Nanobody variants against a Chromatiaceae chalcone isomerase domain protein

The target was a chalcone isomerase domain-containing protein from Chromatiaceae. Its site consisted mainly of strands carrying a mix of hydrophobic, polar and charged side chains, together with nearby loops and a little helical surface.

Target sequence: MRRGPASQLPGLLLLVTLALAWPQSLTQAQAQEPCLKLVFNRFCLGGDSTLLLQREPPVLRQDDGERMALVYYDGSDSLYVLAWRTRIYKVVRSYRIASQLRFDELYRLLRDKYGPGEDRSRFSPAANTPGRRQIAIRRGEGQAVQAWPLAEGWRIELSWTRELGLALSYVADDLDRQQAAAMYSGF

Starting nanobody (VHH): EVQLVESGGGLVQPGGSLRLSCAASGFTFRPFAMSWVRQAPGKGLEWVAVIWGDIGLTDYVDSVKGRFTISRDNAKKSLYLQMNSLRAEDTAVYYCARDKELVFMPKTPNSFVRGQGTLVTVSS

Predicted structure:
């Protein structure tokens, strides 16, 4: 089976430790839930995934150790909510229609609001035209990524990859680094 | 219970066409990448084609590019492989396969679910 860049090791079976008293912890979490950004008017970045599950059941839930992925739909678009130790660290919108025109429209909207993106694209030197880059994306040989690292502890990524097509991601920086470090330490 | 049931195989002459189908049940179909893999007599599994979820992006092993087309119907929970210009080397059991993990989750090696397969024989 063809895979993208470097496969990560399968998740370790890690127990989710519920160290807090259930009724008291939920009450305090709701009153003091950190919310870096209310994404798409639905998802609290940095917030408690268990509260989200109670309010809005997902179409699909997949767990692996301390990590959880939730899938929601908004018409033709897929919404992914990723949590680690019950903290939402990433929200992704995957657009049904992936085109250069749509990518450019989204880029312009983000640039108008946040300034120019930081280019984190990965392509070989041979993929030096928009057409060659689109071919590379379809083959899994490249990806377009524009990032807006924001001062308030979260970032936006606009990306085009084989696996997700055109996607808009909201990422909680500290949580994302912590969950990645935890997964990497299992090597 | 996850089930994948392949159909549409058979005997066909070189240059002919077949359309394989796969009926999926027991899981939410839409968010998973789906693949066709094949096993020729006496050989290991070979990946043939993949189609990703809602966006419909596809990829193929080089030997079938331009001849085979993967497609899916999420409403019917179905996966298809249209095979044209068939050659003797396409003779194999064809399996419908789903990745075990979503794209955001860590992947284990050989991490897919497959059906029982459907035999395609390309012979004069």
């Amino acid at each position: 089976m063809r895979r993208g860049p470097a496969s990560q090791l399968p998740g370790l079976l890690l127990l989710v430790t519920l160290a807090l008293a259930w009724p008291q912890s939920l009450t305090q979490a709701q009153a003091q839930e950190p919310c870096l950004k209310l994404v798409f008017n639905r998802f609290c970045l940095g917030g408690d995934s268990t509260l989200l599950l109670q309010r809005e059941p997902p179409v699909l839930r997949q767990d692996d150790g301390e990590r959880m992925a939730l899938v929601y739909y908004d018409g033709s678009d897929s919404l992914y909510v990723l949590a680690w130790r019950t903290r939402i660290y990433k929200v992704v919108r995957s657009y049904r229609i992936a085109s250069q025109l749509r990518f450019d429209e989204l880029y312009r909207l983000l640039r108008d609001k946040y300034g120019p993106g930081e280019d984190r694209s990965r392509f070989s030197p041979a993929a030096n035209t928009p057409g060659r880059r689109q071919i590379a994306i379809r083959r899994g040989e490249g990806q377009a990524v524009q990032a807006w690292p924001l001062a308030e502890g979260w970032r936006i990524e606009l990306s085009w990859t084989r696996e997700l097509g055109l996607a808009l991601s909201y990422v909680a920086d500290d949580l994302d680094r912590q969950q990645a470090a935890a997964m990497y330490s299992g090597f | 219970e996850v089930q994948l049931v392949e159909s549409g195989g058979g005997l066909v002459q070189p240059g002919g066409s077949l359309r394989l189908s796969c009926a999926a049940s027991g899981f939410t179909f839409r968010p998973f990448a789906m693949s066709w893999v094949r096993q020729a007599p006496g050989k290991g599994l070979e990946w043939v084609a993949v189609i990703w979820g809602d966006i419909g992006l596809t990829d193929y092993v080089d030997s079938v590019k331009g001849r085979f087309t993967i497609s899916r119907d999420n409403a019917k929970k179905s996966l298809y492989l249209q095979m044209n210009s068939l050659r003797a080397e396409d003779t194999a059991v064809y399996y419908c396969a789903r990745d075990k993990e979503l794209v955001f989750m860590p992947k284990t090696p050989n991490s897919f679910v497959r059906g029982q397969g459907t035999l395609v024989t390309v012979s004069s």

Residues were numbered sequentially along each chain, not by an antibody scheme. Structures and outcomes were computed, not measured, with each replacement judged by how a structure prediction model rated the interface. The starting design, which could not be placed reliably on the target, served as the initial running best.

The first variant, F32M in CDR1, scored below the starting design. It exchanged a rigid aromatic ring for a flexible hydrophobic chain. Neither design had a dependable pose, so no contact could explain the drop.

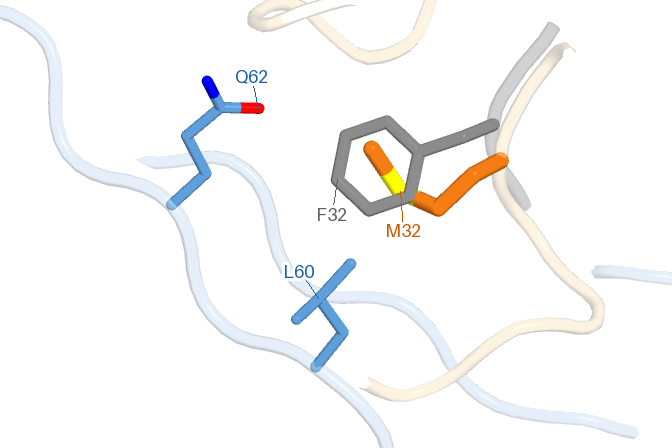
F32M beside target Leu60 and Gln62, with the old side chain in gray, the new one in orange and target residues in blue. Dashes in these pictures mark polar contacts in a single prediction; the description keeps to bonds found in a majority of the models.

M105I, in CDR3, ranked worse than the start. Isoleucine kept the position hydrophobic but was shorter and branched close to the backbone. With the binder's placement still uncertain, the role of that shape at the interface could not be read.

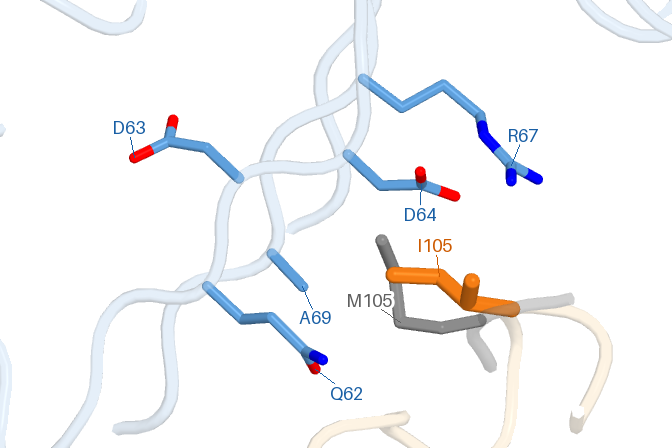
M105I with target Gln62, Asp64, Arg67 and Ala69.

D54R+P106N was predicted to bind worse than the start. It reversed a charge in CDR2 and removed a backbone-restraining proline from CDR3. The complex remained poorly defined, and the effects of the two replacements could not be separated.

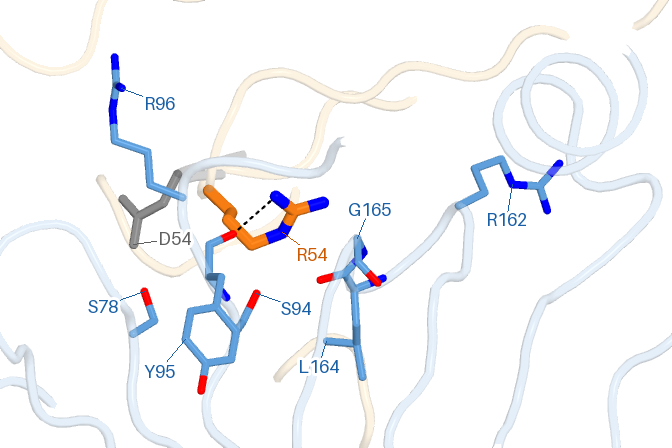
D54R among target Ser78, Ser94, Arg96, Arg162 and Leu164.

The pair T28L+P106H scored below the start. A small polar residue in CDR1 became larger and hydrophobic, while the CDR3 proline gave way to histidine. Both variants lacking binder Pro106 had fared poorly, but each carried a second replacement and neither gave trustworthy contacts.

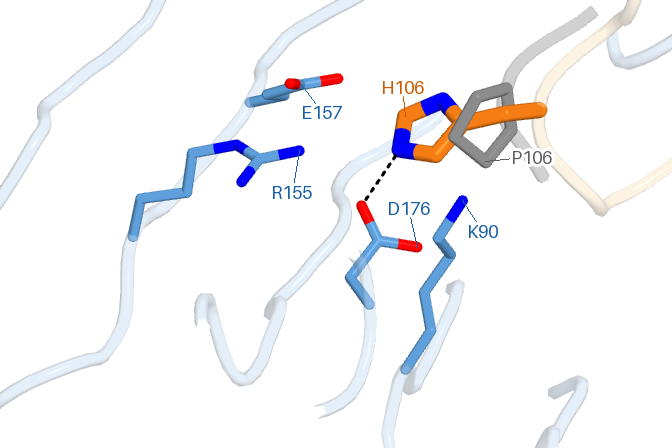
P106H, with the old binder laid onto the new pose, near target Lys90, Arg155, Glu157 and Asp176.

With W52N+S111Q, the design ranked worse than the start. The large indole in CDR2 became a small amide, and a CDR3 serine became a longer polar residue. No reliable pose emerged to show which mattered.

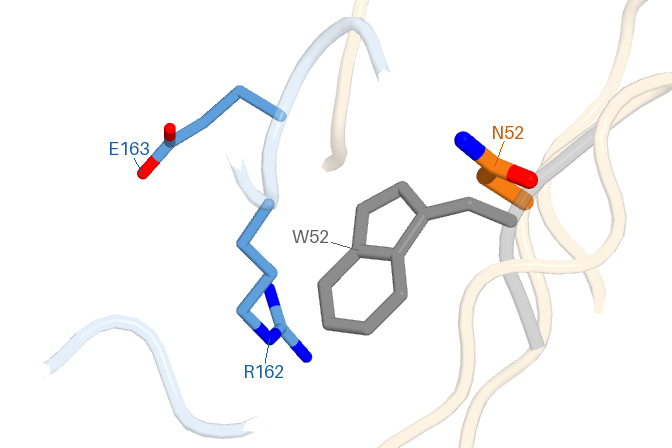
W52N next to target Arg162 and Glu163.

F32M+F104Y was predicted to bind worse than the start. It repeated the earlier CDR1 methionine and added a hydroxyl to an aromatic ring in CDR3, again without a settled placement. Since F32M had scored lower alone, the result said little about the tyrosine.

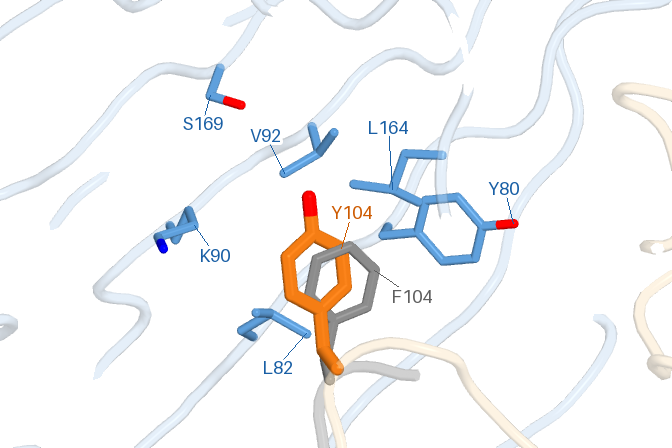
F104Y with target Tyr80, Leu82, Val92 and Leu164.

T108Y, in CDR3, ranked worse than the starting design, which remained the running best. A bulky aromatic took the place of a small polar side chain, but the modelled complex was too uncertain to supply a reason for the decline.

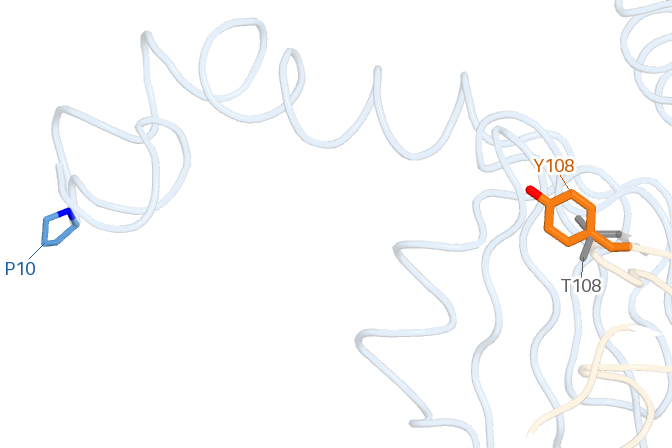
T108Y and target Pro10.

I55S, in CDR2, scored far above the start and became the running best. The binder now took a well-defined position, with its Ser55 hydrogen bonded to the backbone of target Arg162, in a loop. The isoleucine had no dependable contacts for comparison. A reasonable inference was that a small hydroxyl could approach this loop and pair with its backbone, whereas a branched hydrocarbon would crowd it and offer no hydrogen bond.

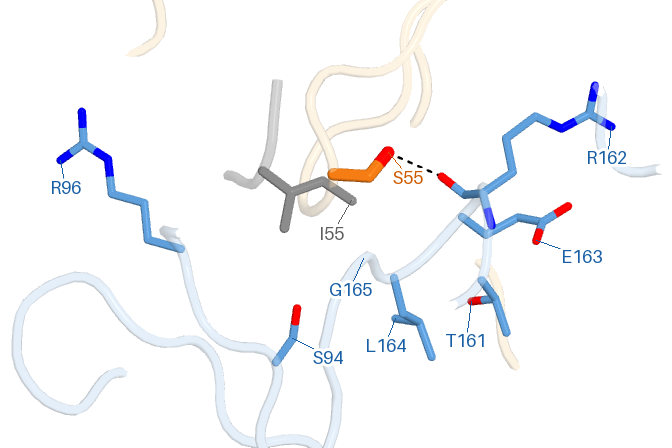
I55S with target Ser94, Arg96 and the loop from Thr161 to Gly165.

W52D, made with Ser55 in place, ranked far worse than the running best. Binder Trp52 had rested against target Arg162 and Glu163, and with aspartate there the binder could no longer be placed with confidence. The broad indole probably supplied packing against these long side chains that a short carboxylate could not. A negative charge near target Glu163 may have added to the cost.

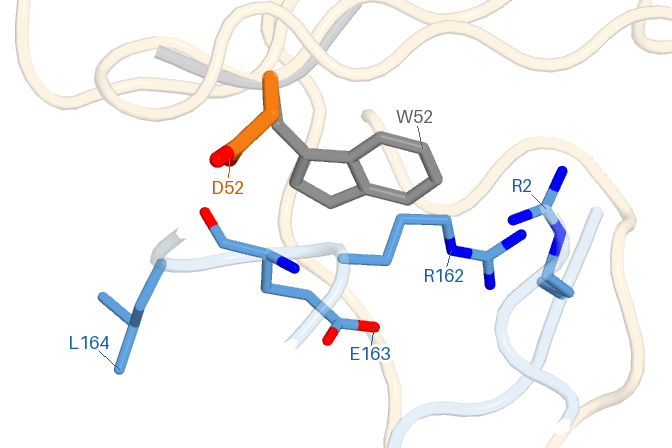
W52D, laid onto the earlier design's pose, with target Arg162, Glu163 and Leu164.

W52N+N110I scored far below the running best. The indole lying against target Arg162 and Glu163 was again removed, and the pose again became uncertain. Binder Asn110, in CDR3, had made no consistent target contact. That made the tryptophan the likelier cause, this time with no added charge, although an effect of isoleucine on the CDR3 loop could not be excluded.

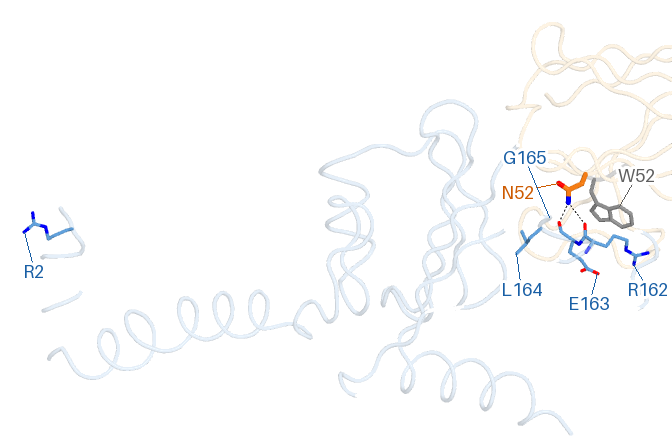
W52N near target Arg162, Glu163, Leu164 and Gly165.

R30K+N110L was predicted to bind far worse than the running best. Binder Arg30, in CDR1, had lain against target Tyr73 and hydrogen bonded to the backbone of target Ser76, whereas the variant had no reliable placement. Lysine kept the charge but lacked the flat guanidinium group suited to both interactions. However, this variant and the previous one both made binder position 110 hydrophobic, so the loss could not be assigned to lysine alone.

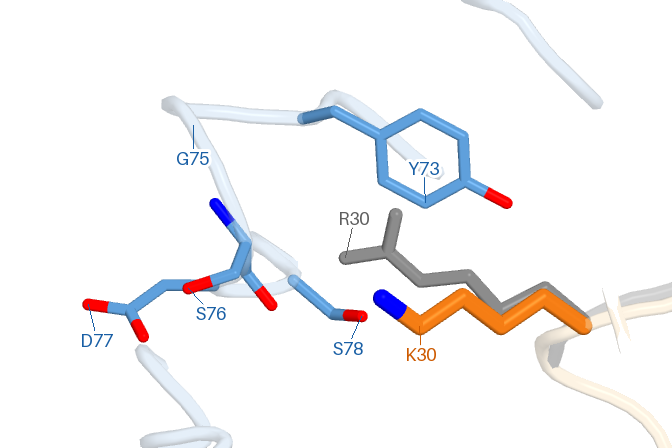
R30K, laid onto the earlier design's pose, beside target Tyr73, Ser76 and Ser78.

L57N, in CDR2, ranked better and joined I55S in the running best. The leucine had made nonpolar contact with target Arg138 and Arg162. Asparagine still touched Arg138 and formed a hydrogen bond to the Arg162 backbone, while binder Arg30 gained one to target Ser78. As at position 55, a compact polar side chain seemed to suit the loop's accessible backbone better than an aliphatic one.

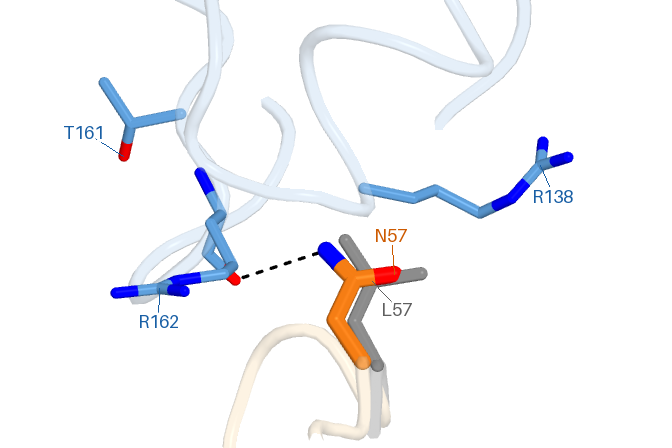
L57N with target Arg138, Thr161 and Arg162.

D59Q, also in CDR2, scored about level with the running best and was not kept. Binder Asp59 had formed a salt bridge with target Arg162. Glutamine hydrogen bonded to that arginine instead and reached target Arg139, resting against it and bonding to its backbone. Elsewhere, binder Met105 lost contact with target Ala69. The gains and losses apparently cancelled.

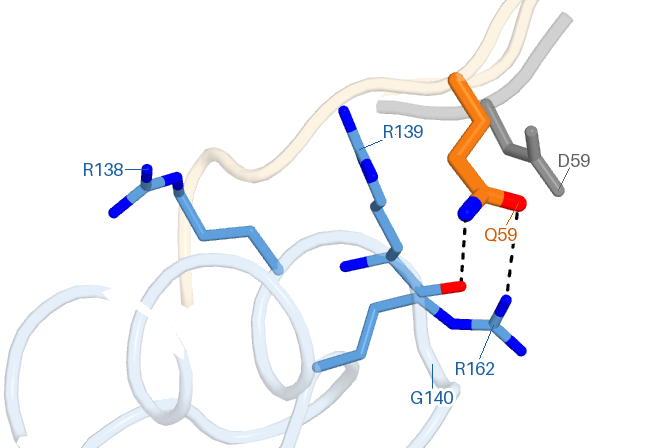
D59Q among target Arg138, Arg139, Gly140 and Arg162.

W52E scored below the running best. Like the tryptophan, glutamate lay against target Arg162 and Glu163, and it added a salt bridge to the arginine, but it also brought its negative charge close to that of Glu163. In CDR1, binder Arg30 lost its hydrogen bond to target Ser78, and binder Pro31 lost contact with target Tyr80. The salt bridge seemed not to repay the repulsion and the missing ring. The drop was smaller than for W52D, though this variant also carried Asn57, so the two acids were not directly comparable.

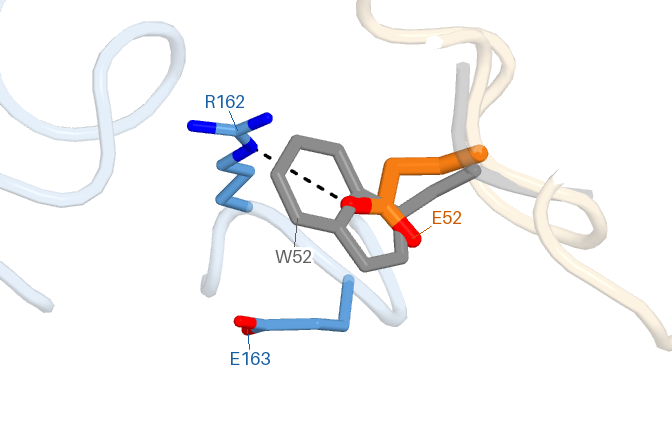
W52E beside target Arg162 and Glu163.

T28V+E101K was predicted to bind better and became the running best. In CDR1, binder Thr28 had hydrogen bonded to the backbone of target Val59 and touched Leu60, whereas valine made hydrophobic contact with Val59. In CDR3, binder Glu101 had only grazed target Gln62, whereas lysine formed a salt bridge with target Asp64. Binder Met105 also gained contact with target Met68. Reversing the charge beside an acidic stretch of strand was a plausible source of the gain, but neither replacement was tested alone.

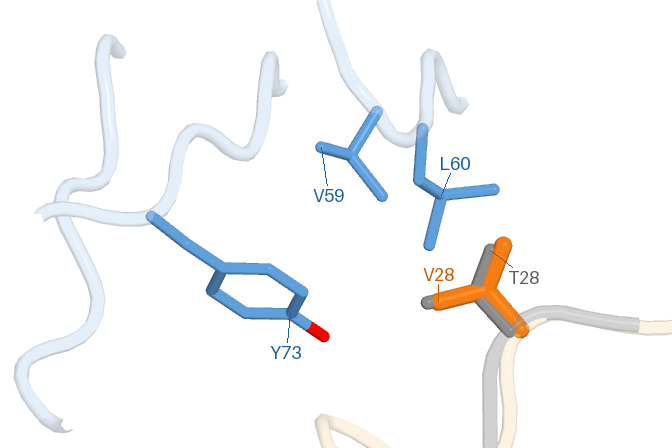
T28V with target Val59, Leu60 and Tyr73.

The best design overall carried T28V+I55S+L57N+E101K. It ranked far better than the start and had a confidently predicted interface.

Final sequence: EVQLVESGGGLVQPGGSLRLSCAASGFVFRPFAMSWVRQAPGKGLEWVAVIWGDSGNTDYVDSVKGRFTISRDNAKKSLYLQMNSLRAEDTAVYYCARDKKLVFMPKTPNSFVRGQGTLVTVSS

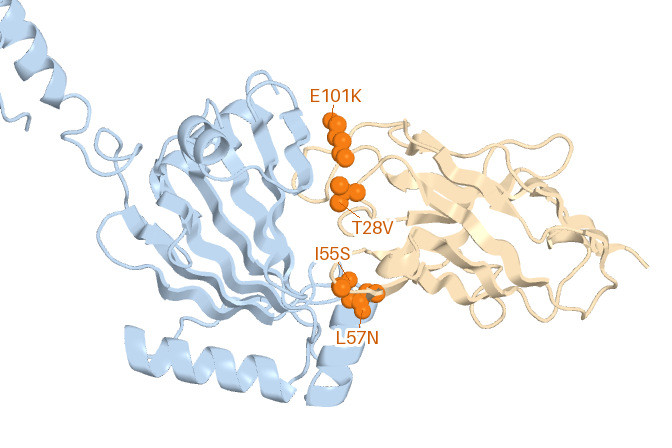
The whole final complex, with the target in pale blue, the binder in pale orange and the side chains that differ from the start as orange spheres.

Against the target loop around Arg162, the predictions favored a CDR2 combining aromatic packing with compact polar groups. That meant tryptophan at binder position 52, with serine at 55 and asparagine at 57 hydrogen bonding to the loop's backbone. Binder Asp54 bonded to target Ser78 and Tyr80, and position 59 accepted either aspartate or glutamine as a partner for target Arg162.

Across the strands, the favored design relied largely on hydrophobic side chains. Binder Phe104 lay against target Tyr80, Leu82, Val92 and the loop residue Leu164, binder Phe32 and Leu102 covered target Leu60, and binder Met105 reached from target Gln62 to Ala69. The binder backbone at positions 100 and 102 hydrogen bonded to target Gln62. Valine at binder position 28, arginine at 30 and a lysine at 101 facing target Asp64 were also favored, although only paired replacements tested them.

The predictions argued against bulky aliphatic residues at binder positions 55 and 57, and against trading Trp52 for a smaller polar or acidic side chain. More tentatively, they disfavored a hydrophobic residue at 110, methionine at 32 and isoleucine at 105.